Designing an antibody against a DUF2188 domain from Thiothrix

A binding site made mostly of beta strand poses a double chemical problem. Its backbone offers hydrogen bonds to any chain that can lie alongside it in register, while its side chains, here a mixture of aromatic, aliphatic and charged groups, each need a suitable neighbor. The target is a DUF2188 domain-containing protein from Thiothrix, and the binder is an antibody Fv with a heavy chain (HC) and a light chain (LC). Every structure here, and every verdict on whether binding rises, falls or holds, comes from computation rather than measurement.

The target sequence is MNRTYSVYHDGVELLETESRRQAIQLAKAKADEWQAAIHIYENDEITGDQWLIMRVEPTQGKEVSP

The starting antibody is VH: QVQLQESGPGLVKPSETLSLTCTVSGGSINEDGDSWGWIRQPPGKGLEWIGSINFGGTTNYNPSLKSRVTISVDTSKNQFSLKMNSMTAADTAVYYCARLREFRYYYSRGQLTVLFDYWGQGTLVTVSS VL: QSALTQPPSVSGAPGQRVAISCTGSSAYIGAGNSVHWYQQLPRTAPKLLIYGNDKRRSGVPDRFSGSQSGTSASLVITGLQPEDEADYFCQSYDSSVSVVVFGTGTKVTVL

Residues are numbered sequentially along each chain, not by an antibody convention. In the starting model, the third HC loop runs beside the target, with HC Glu102, Arg104 and Tyr106 pairing backbone to backbone with target Leu52, Gln50 and Gly48. The first and second HC loops meet target Arg55, and the LC reaches target Asp49 and Trp51. Each variant is compared with the parent sequence, meaning the best design so far.

With HC Arg104 to Gly and HC Tyr105 to Gly, the antibody is expected to bind much less tightly. In the parent, HC Arg104 lies against target Tyr8, Tyr41 and Gln50, and HC Tyr105 covers target Gly48. The variant cannot be placed reliably on the target. Two glycines remove that side-chain surface and probably loosen the loop, though neither change can be blamed alone.

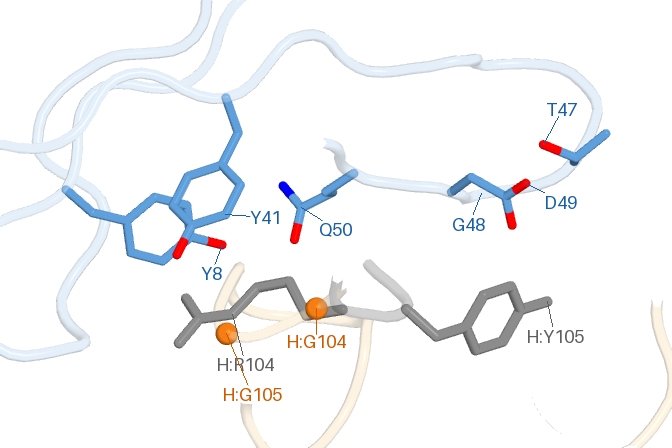
HC Arg104 to Gly and HC Tyr105 to Gly are laid onto the parent's pose near target Tyr8, Tyr41, Gly48 and Gln50, with old side chains gray, new ones orange and target residues blue. Each close-up shows one of several predicted models, with close polar atoms joined by dashes; only those that persist from model to model count as bonds in the text.

If HC Tyr106 to Leu is applied, predicted binding stays about flat. Leucine gives up the tyrosine's hydrogen bond to target Glu16, but keeps the backbone bond to target Gly48, still rests against target Gly48 and Gln50, and adds contact with target Asn43. The bond to the glutamate thus appears dispensable, and the parent is kept.

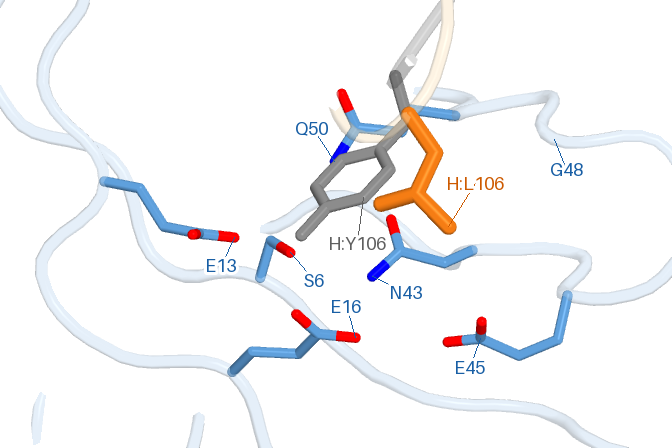
HC Tyr106 to Leu is shown with target Glu16, Asn43, Gly48 and Gln50.

HC Tyr106 to His is likewise classed as neutral for predicted affinity. Histidine preserves the tyrosine's contacts, including the hydrogen bond to target Glu16, and also touches target Asn43. Elsewhere, HC Asp32 loses its bond to the backbone of target Arg55, and HC Tyr105 its contact with target Gly48. Three different side chains perform alike at HC 106, suggesting that their shared backbone pairing and packing are what count. The parent stays.

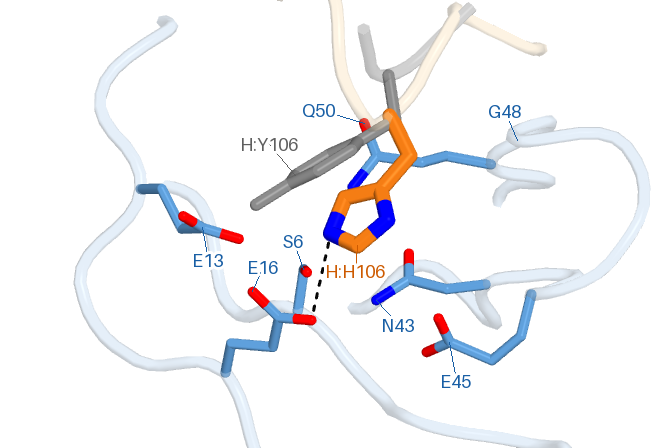
HC Tyr106 to His is shown with target Glu16, Asn43, Gly48 and Gln50.

Should HC Asn54 to Tyr be made, recognition of the target is predicted to improve greatly. The asparagine, in the second HC loop, simply rests against target Arg55. Tyrosine keeps that contact and adds a hydrogen bond to the arginine's backbone, while HC Glu102 gains one to target His39. Longer reach and an aromatic face, generally a good neighbor for arginine, may explain the gain. This variant becomes the parent sequence.

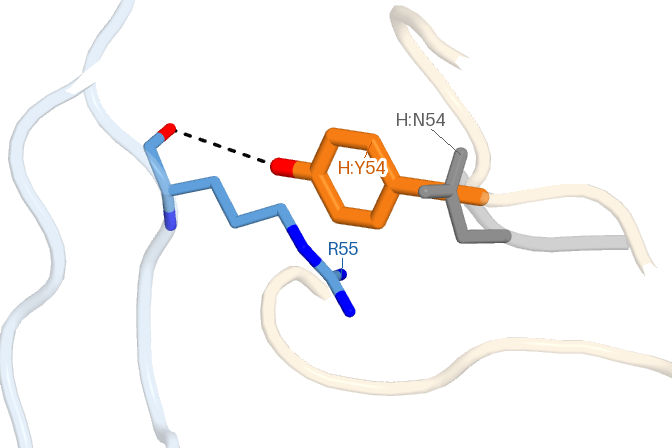
HC Asn54 to Tyr is shown beside target Arg55.

As a variant of this new parent, LC Tyr51 to Leu is predicted to be a far weaker binder. Although it belongs to the framework, this tyrosine donates a hydrogen bond to target Asp49 and lies against target Trp51. Leucine offers neither a hydroxyl nor a ring, which plausibly explains why the model no longer settles on a binding position.

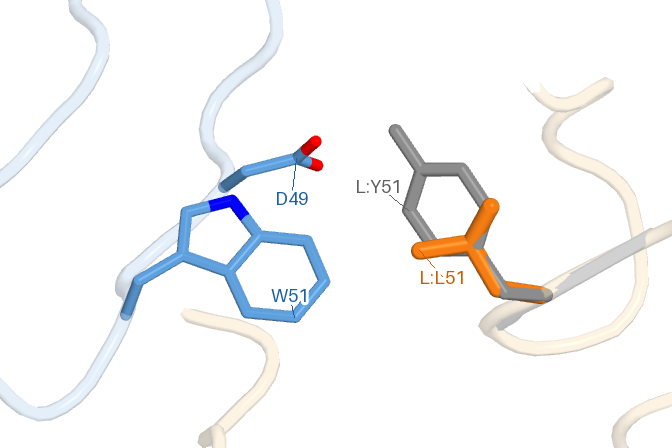
LC Tyr51 to Leu is laid onto the parent's pose beside target Asp49 and Trp51.

It would seem that HC Tyr54 to Glu leaves predicted affinity about where it was. Glutamate loses the hydrogen bond to the backbone of target Arg55, but stays against that residue and forms a salt bridge with it. Charge pairing apparently compensates for what the tyrosine supplied. With no advantage from the exchange, the tyrosine is retained.

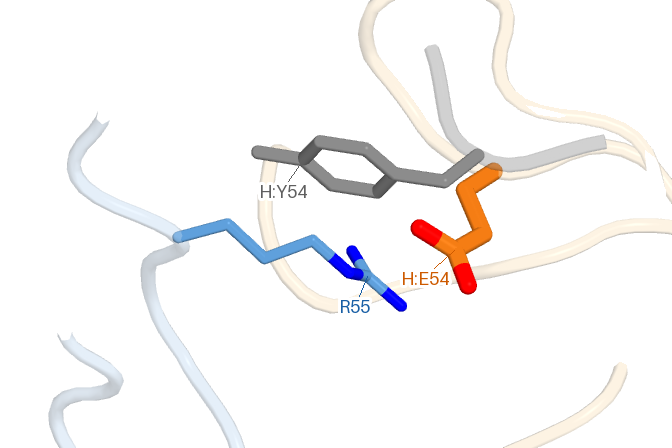
HC Tyr54 to Glu is shown beside target Arg55.

With HC Arg101 to Tyr, the antibody is expected to bind far less tightly. The arginine lies against target Trp51, where a positive charge can interact favorably with the indole ring. With tyrosine, no trustworthy complex emerges. The loss of charge could be responsible, as could the difficulty of fitting a rigid ring where a flexible chain used to be.

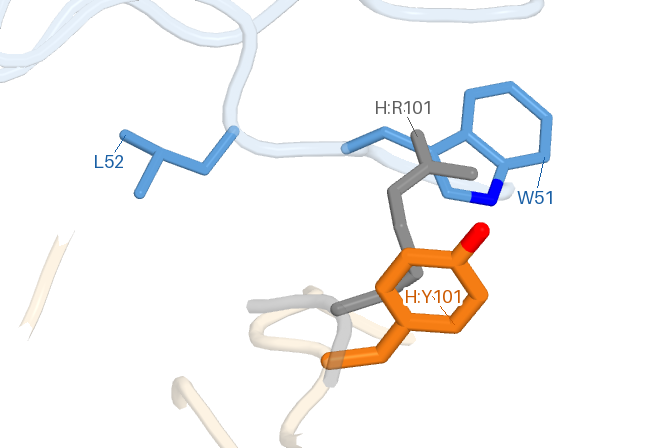
HC Arg101 to Tyr is shown with target Trp51 and Leu52.

If HC Glu102 to Asp is applied, predicted binding goes up. Aspartate keeps the backbone pairing and packing with target Leu52, but gives up the glutamate's hydrogen bonds to target His39 and Tyr41 and its packing against the latter. Next door, HC Arg101 gains a hydrogen bond to the backbone of target Leu52. Perhaps the shorter side chain lets the loop sit better against the strand, since its own contacts do not explain the gain. The change is carried forward.

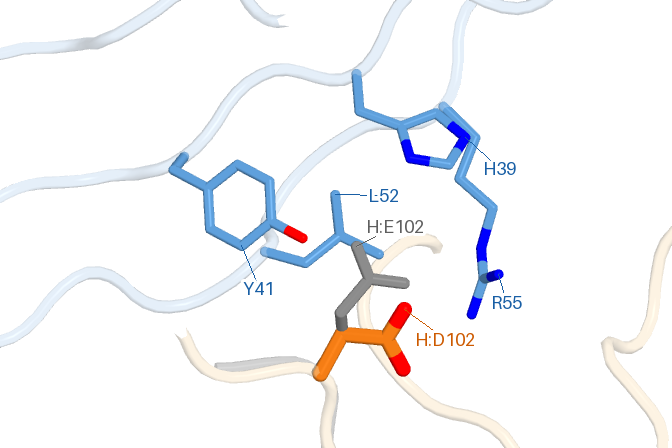
HC Glu102 to Asp is shown with target His39, Tyr41, Leu52 and Arg55.

LC Ser34 to Asn falls in the strongly affinity-reducing class, by prediction. This serine in the first LC loop has no lasting contact with the target, yet the asparagine variant has no dependable placement. The contacts give no explanation, although a larger side chain might disturb the antibody's own loops.

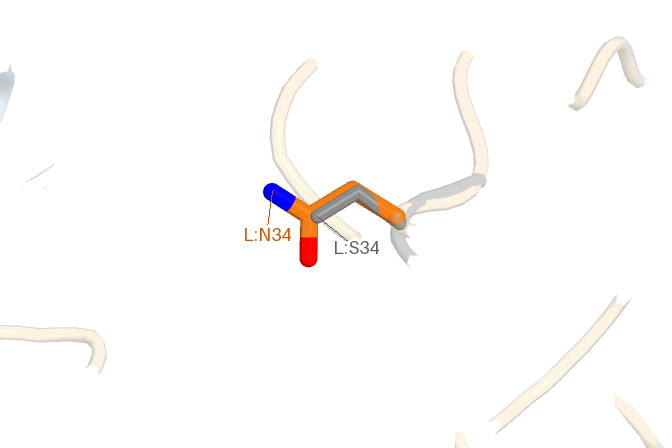
LC Ser34 to Asn is laid onto the parent's pose, with no target residue close enough to be drawn.

Should HC Tyr54 to Trp and HC Phe103 to Ile be made together, recognition is expected to deteriorate sharply. Tryptophan rests against target Arg55, as the tyrosine does. Isoleucine keeps the phenylalanine's contact with target Trp51 but loses that with target Asp49. The bonds from HC Asp32 to target Arg55 and from HC Arg101 to target Leu52 also disappear, as does the contact of HC Tyr105 with target Gly48. The interface seems to loosen broadly, and either change could be the cause.

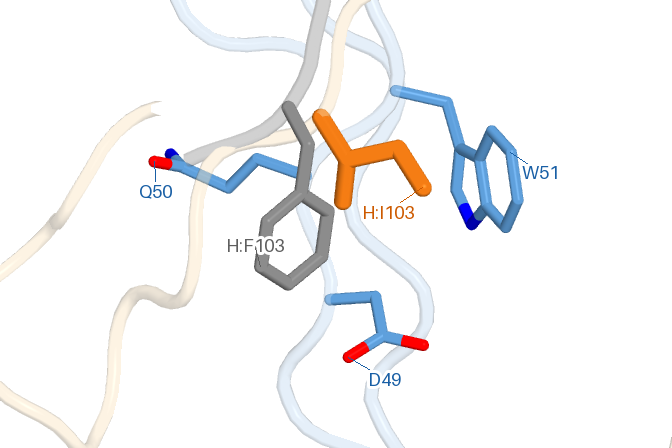
HC Phe103 to Ile is shown with target Asp49, Gln50 and Trp51.

The variant combining HC Phe103 to Leu with HC Gly110 to Asp is predicted to be a much weaker binder than its parent. Its position on the target is uncertain. Leucine replaces the flat ring spanning target Asp49 and Trp51, while aspartate puts bulk and charge where glycine only grazes target Tyr8 and Gln50. Both variants lacking HC Phe103 fare poorly, which suggests the ring matters, but each carries a second change.

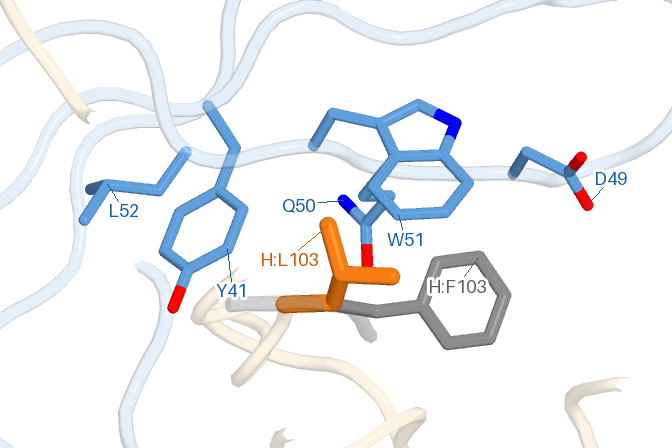
HC Phe103 to Leu is laid onto the parent's pose near target Asp49, Gln50 and Trp51.

It would seem that HC Tyr107 to Ile leaves predicted affinity much lower. The tyrosine lies over target Gly48, whereas isoleucine holds no persistent contact with the target. Glycine leaves its backbone exposed, and a flat ring probably covers that surface better than a shorter, branched side chain can.

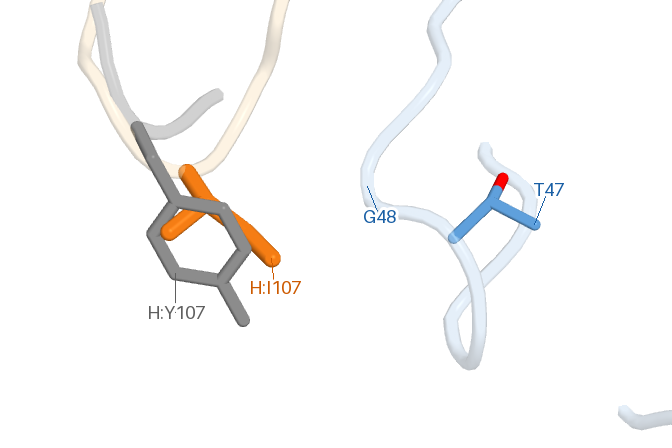
HC Tyr107 to Ile is shown with target Thr47 and Gly48.

With HC Tyr105 to Phe, the antibody is expected to bind much less tightly. Only a hydroxyl is removed from the ring that rests on target Gly48, yet the modelled complex becomes unreliable. The parent shows no hydrogen bond from that hydroxyl to the target, so its contacts do not account for the size of the loss.

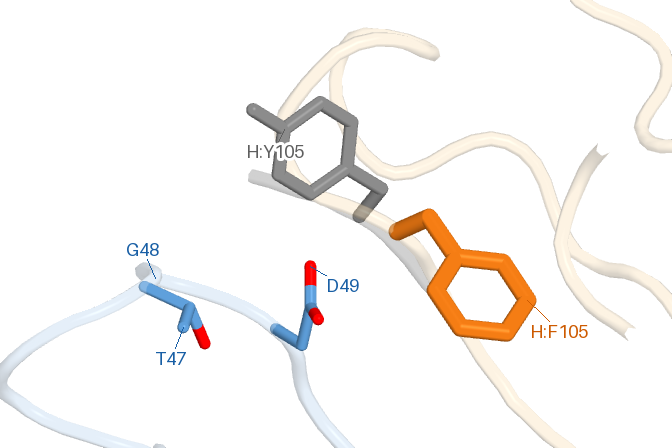
HC Tyr105 to Phe is shown with target Thr47, Gly48 and Asp49.

If HC Arg104 to Leu and LC Tyr51 to Arg are applied together, predicted binding drops steeply. No convincing complex is found. Leucine cannot reproduce the hydrogen bond that HC Arg104 now makes to target Tyr41, and has less length to lay along target Tyr8 and Gln50. The new LC arginine could in principle pair with target Asp49, but it removes the ring beside target Trp51. The two effects cannot be separated.

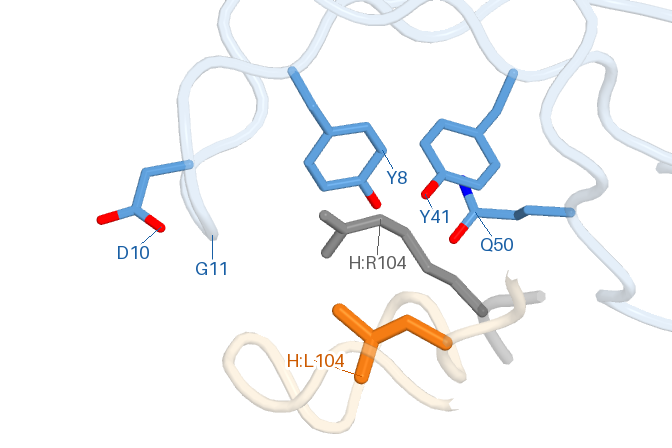
HC Arg104 to Leu is laid onto the parent's pose near target Tyr8, Asp10, Tyr41 and Gln50.

HC Leu112 to Tyr together with LC Val100 to Leu is classed as enhancing predicted affinity. HC 112 only brushes target Tyr41 before and after, and LC 100, in the third LC loop, has no stable target contact in either form. The difference appears at HC Asp102, which now packs against target Tyr41 and hydrogen bonds to it. The benefit may therefore come indirectly, through loop positioning, and cannot be assigned to one change. Both enter the parent sequence.

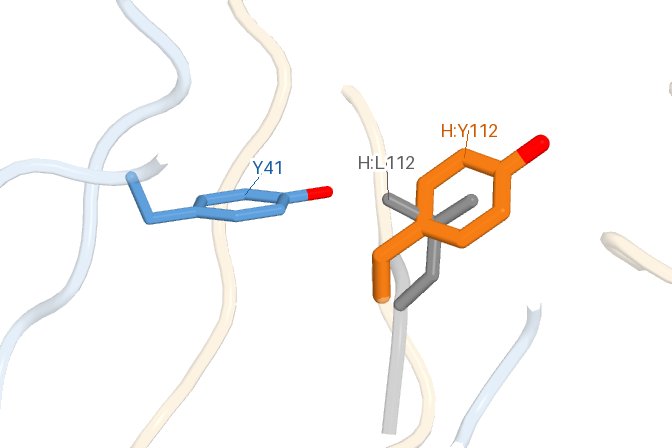
HC Leu112 to Tyr is shown beside target Tyr41.

Should HC Tyr54 to Asp be made, recognition is predicted to deteriorate greatly. The tyrosine rests against target Arg55, while the aspartate variant cannot be positioned with confidence. Glutamate is tolerated here in an earlier parent, so negative charge alone is unlikely to be the problem. Reach is a better candidate, since the short asparagine and aspartate both fare worse than tyrosine and the longer glutamate matches it.

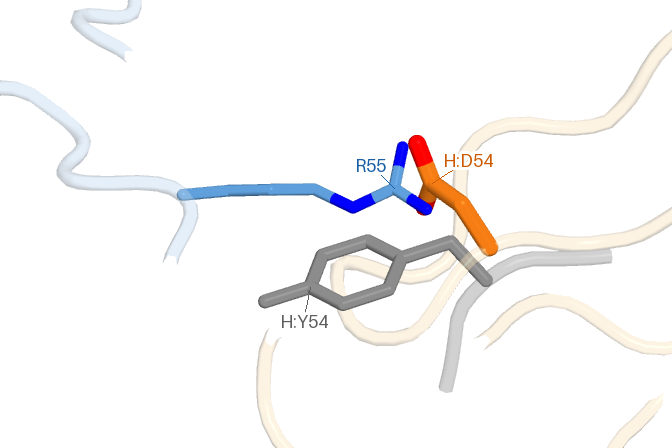
HC Tyr54 to Asp is laid onto the parent's pose beside target Arg55.

As a variant of the parent, HC Tyr105 to Ser is predicted to be about equally effective. Serine makes only glancing contact with target Gly48, so the ring's packing seems unnecessary. Tyrosine and serine share a hydroxyl that phenylalanine and glycine lack, hinting at a role in solvation or loop shape. That inference is tentative, because the parents differ and the glycine came with another change. The tyrosine stays.

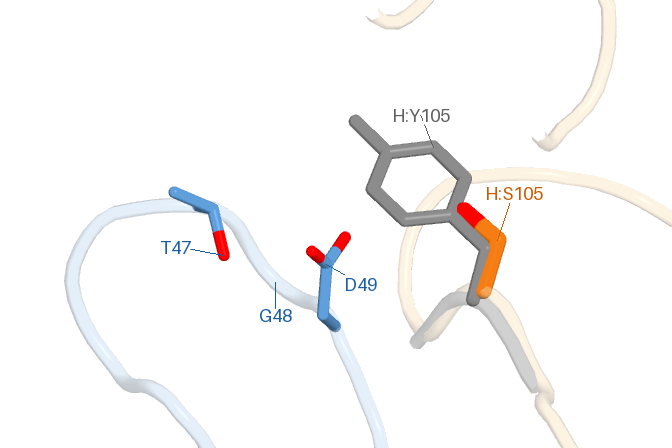
HC Tyr105 to Ser is shown with target Thr47, Gly48 and Asp49.

The best design overall carries HC Asn54 to Tyr, HC Glu102 to Asp, HC Leu112 to Tyr and LC Val100 to Leu. It is predicted to bind far better than the starting antibody, and its interface is modelled with confidence.

Its sequence is VH: QVQLQESGPGLVKPSETLSLTCTVSGGSINEDGDSWGWIRQPPGKGLEWIGSIYFGGTTNYNPSLKSRVTISVDTSKNQFSLKMNSMTAADTAVYYCARLRDFRYYYSRGQYTVLFDYWGQGTLVTVSS VL: QSALTQPPSVSGAPGQRVAISCTGSSAYIGAGNSVHWYQQLPRTAPKLLIYGNDKRRSGVPDRFSGSQSGTSASLVITGLQPEDEADYFCQSYDSSVSVLVFGTGTKVTVL

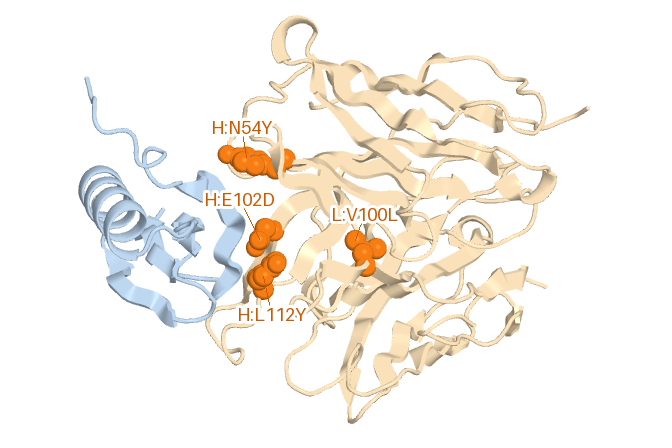
The final complex is shown with the target pale blue, the antibody pale orange and the side chains that differ from the start as orange spheres.

For this target, the predictions favor a loop whose backbone pairs with target Gly48, Gln50 and Leu52 through HC 106, 104 and 102. Along that loop, they favor aspartate at HC 102 and arginine at HC 104 around target Tyr41, and a tyrosine at HC 107 over target Gly48. Target Trp51 and Asp49 are best served by HC Arg101, HC Phe103 and LC Tyr51, with LC Lys55 supplying a salt bridge to the aspartate. The evidence for HC 103 and 104 comes only from paired changes. Target Arg55 calls for a side chain with reach at HC 54, either tyrosine or glutamate.

There is freedom at HC 106, which accepts tyrosine, leucine or histidine, and at HC 105, which accepts tyrosine or serine. HC Tyr112 and LC Leu100 are favored as a pair, despite scarcely meeting the target. The predictions argue against swapping the aromatic rings at HC 103, HC 107 and LC 51 for aliphatic chains, and against short side chains at HC 54, tyrosine at HC 101, phenylalanine at HC 105, paired glycines at HC 104 and 105, and asparagine at LC 34.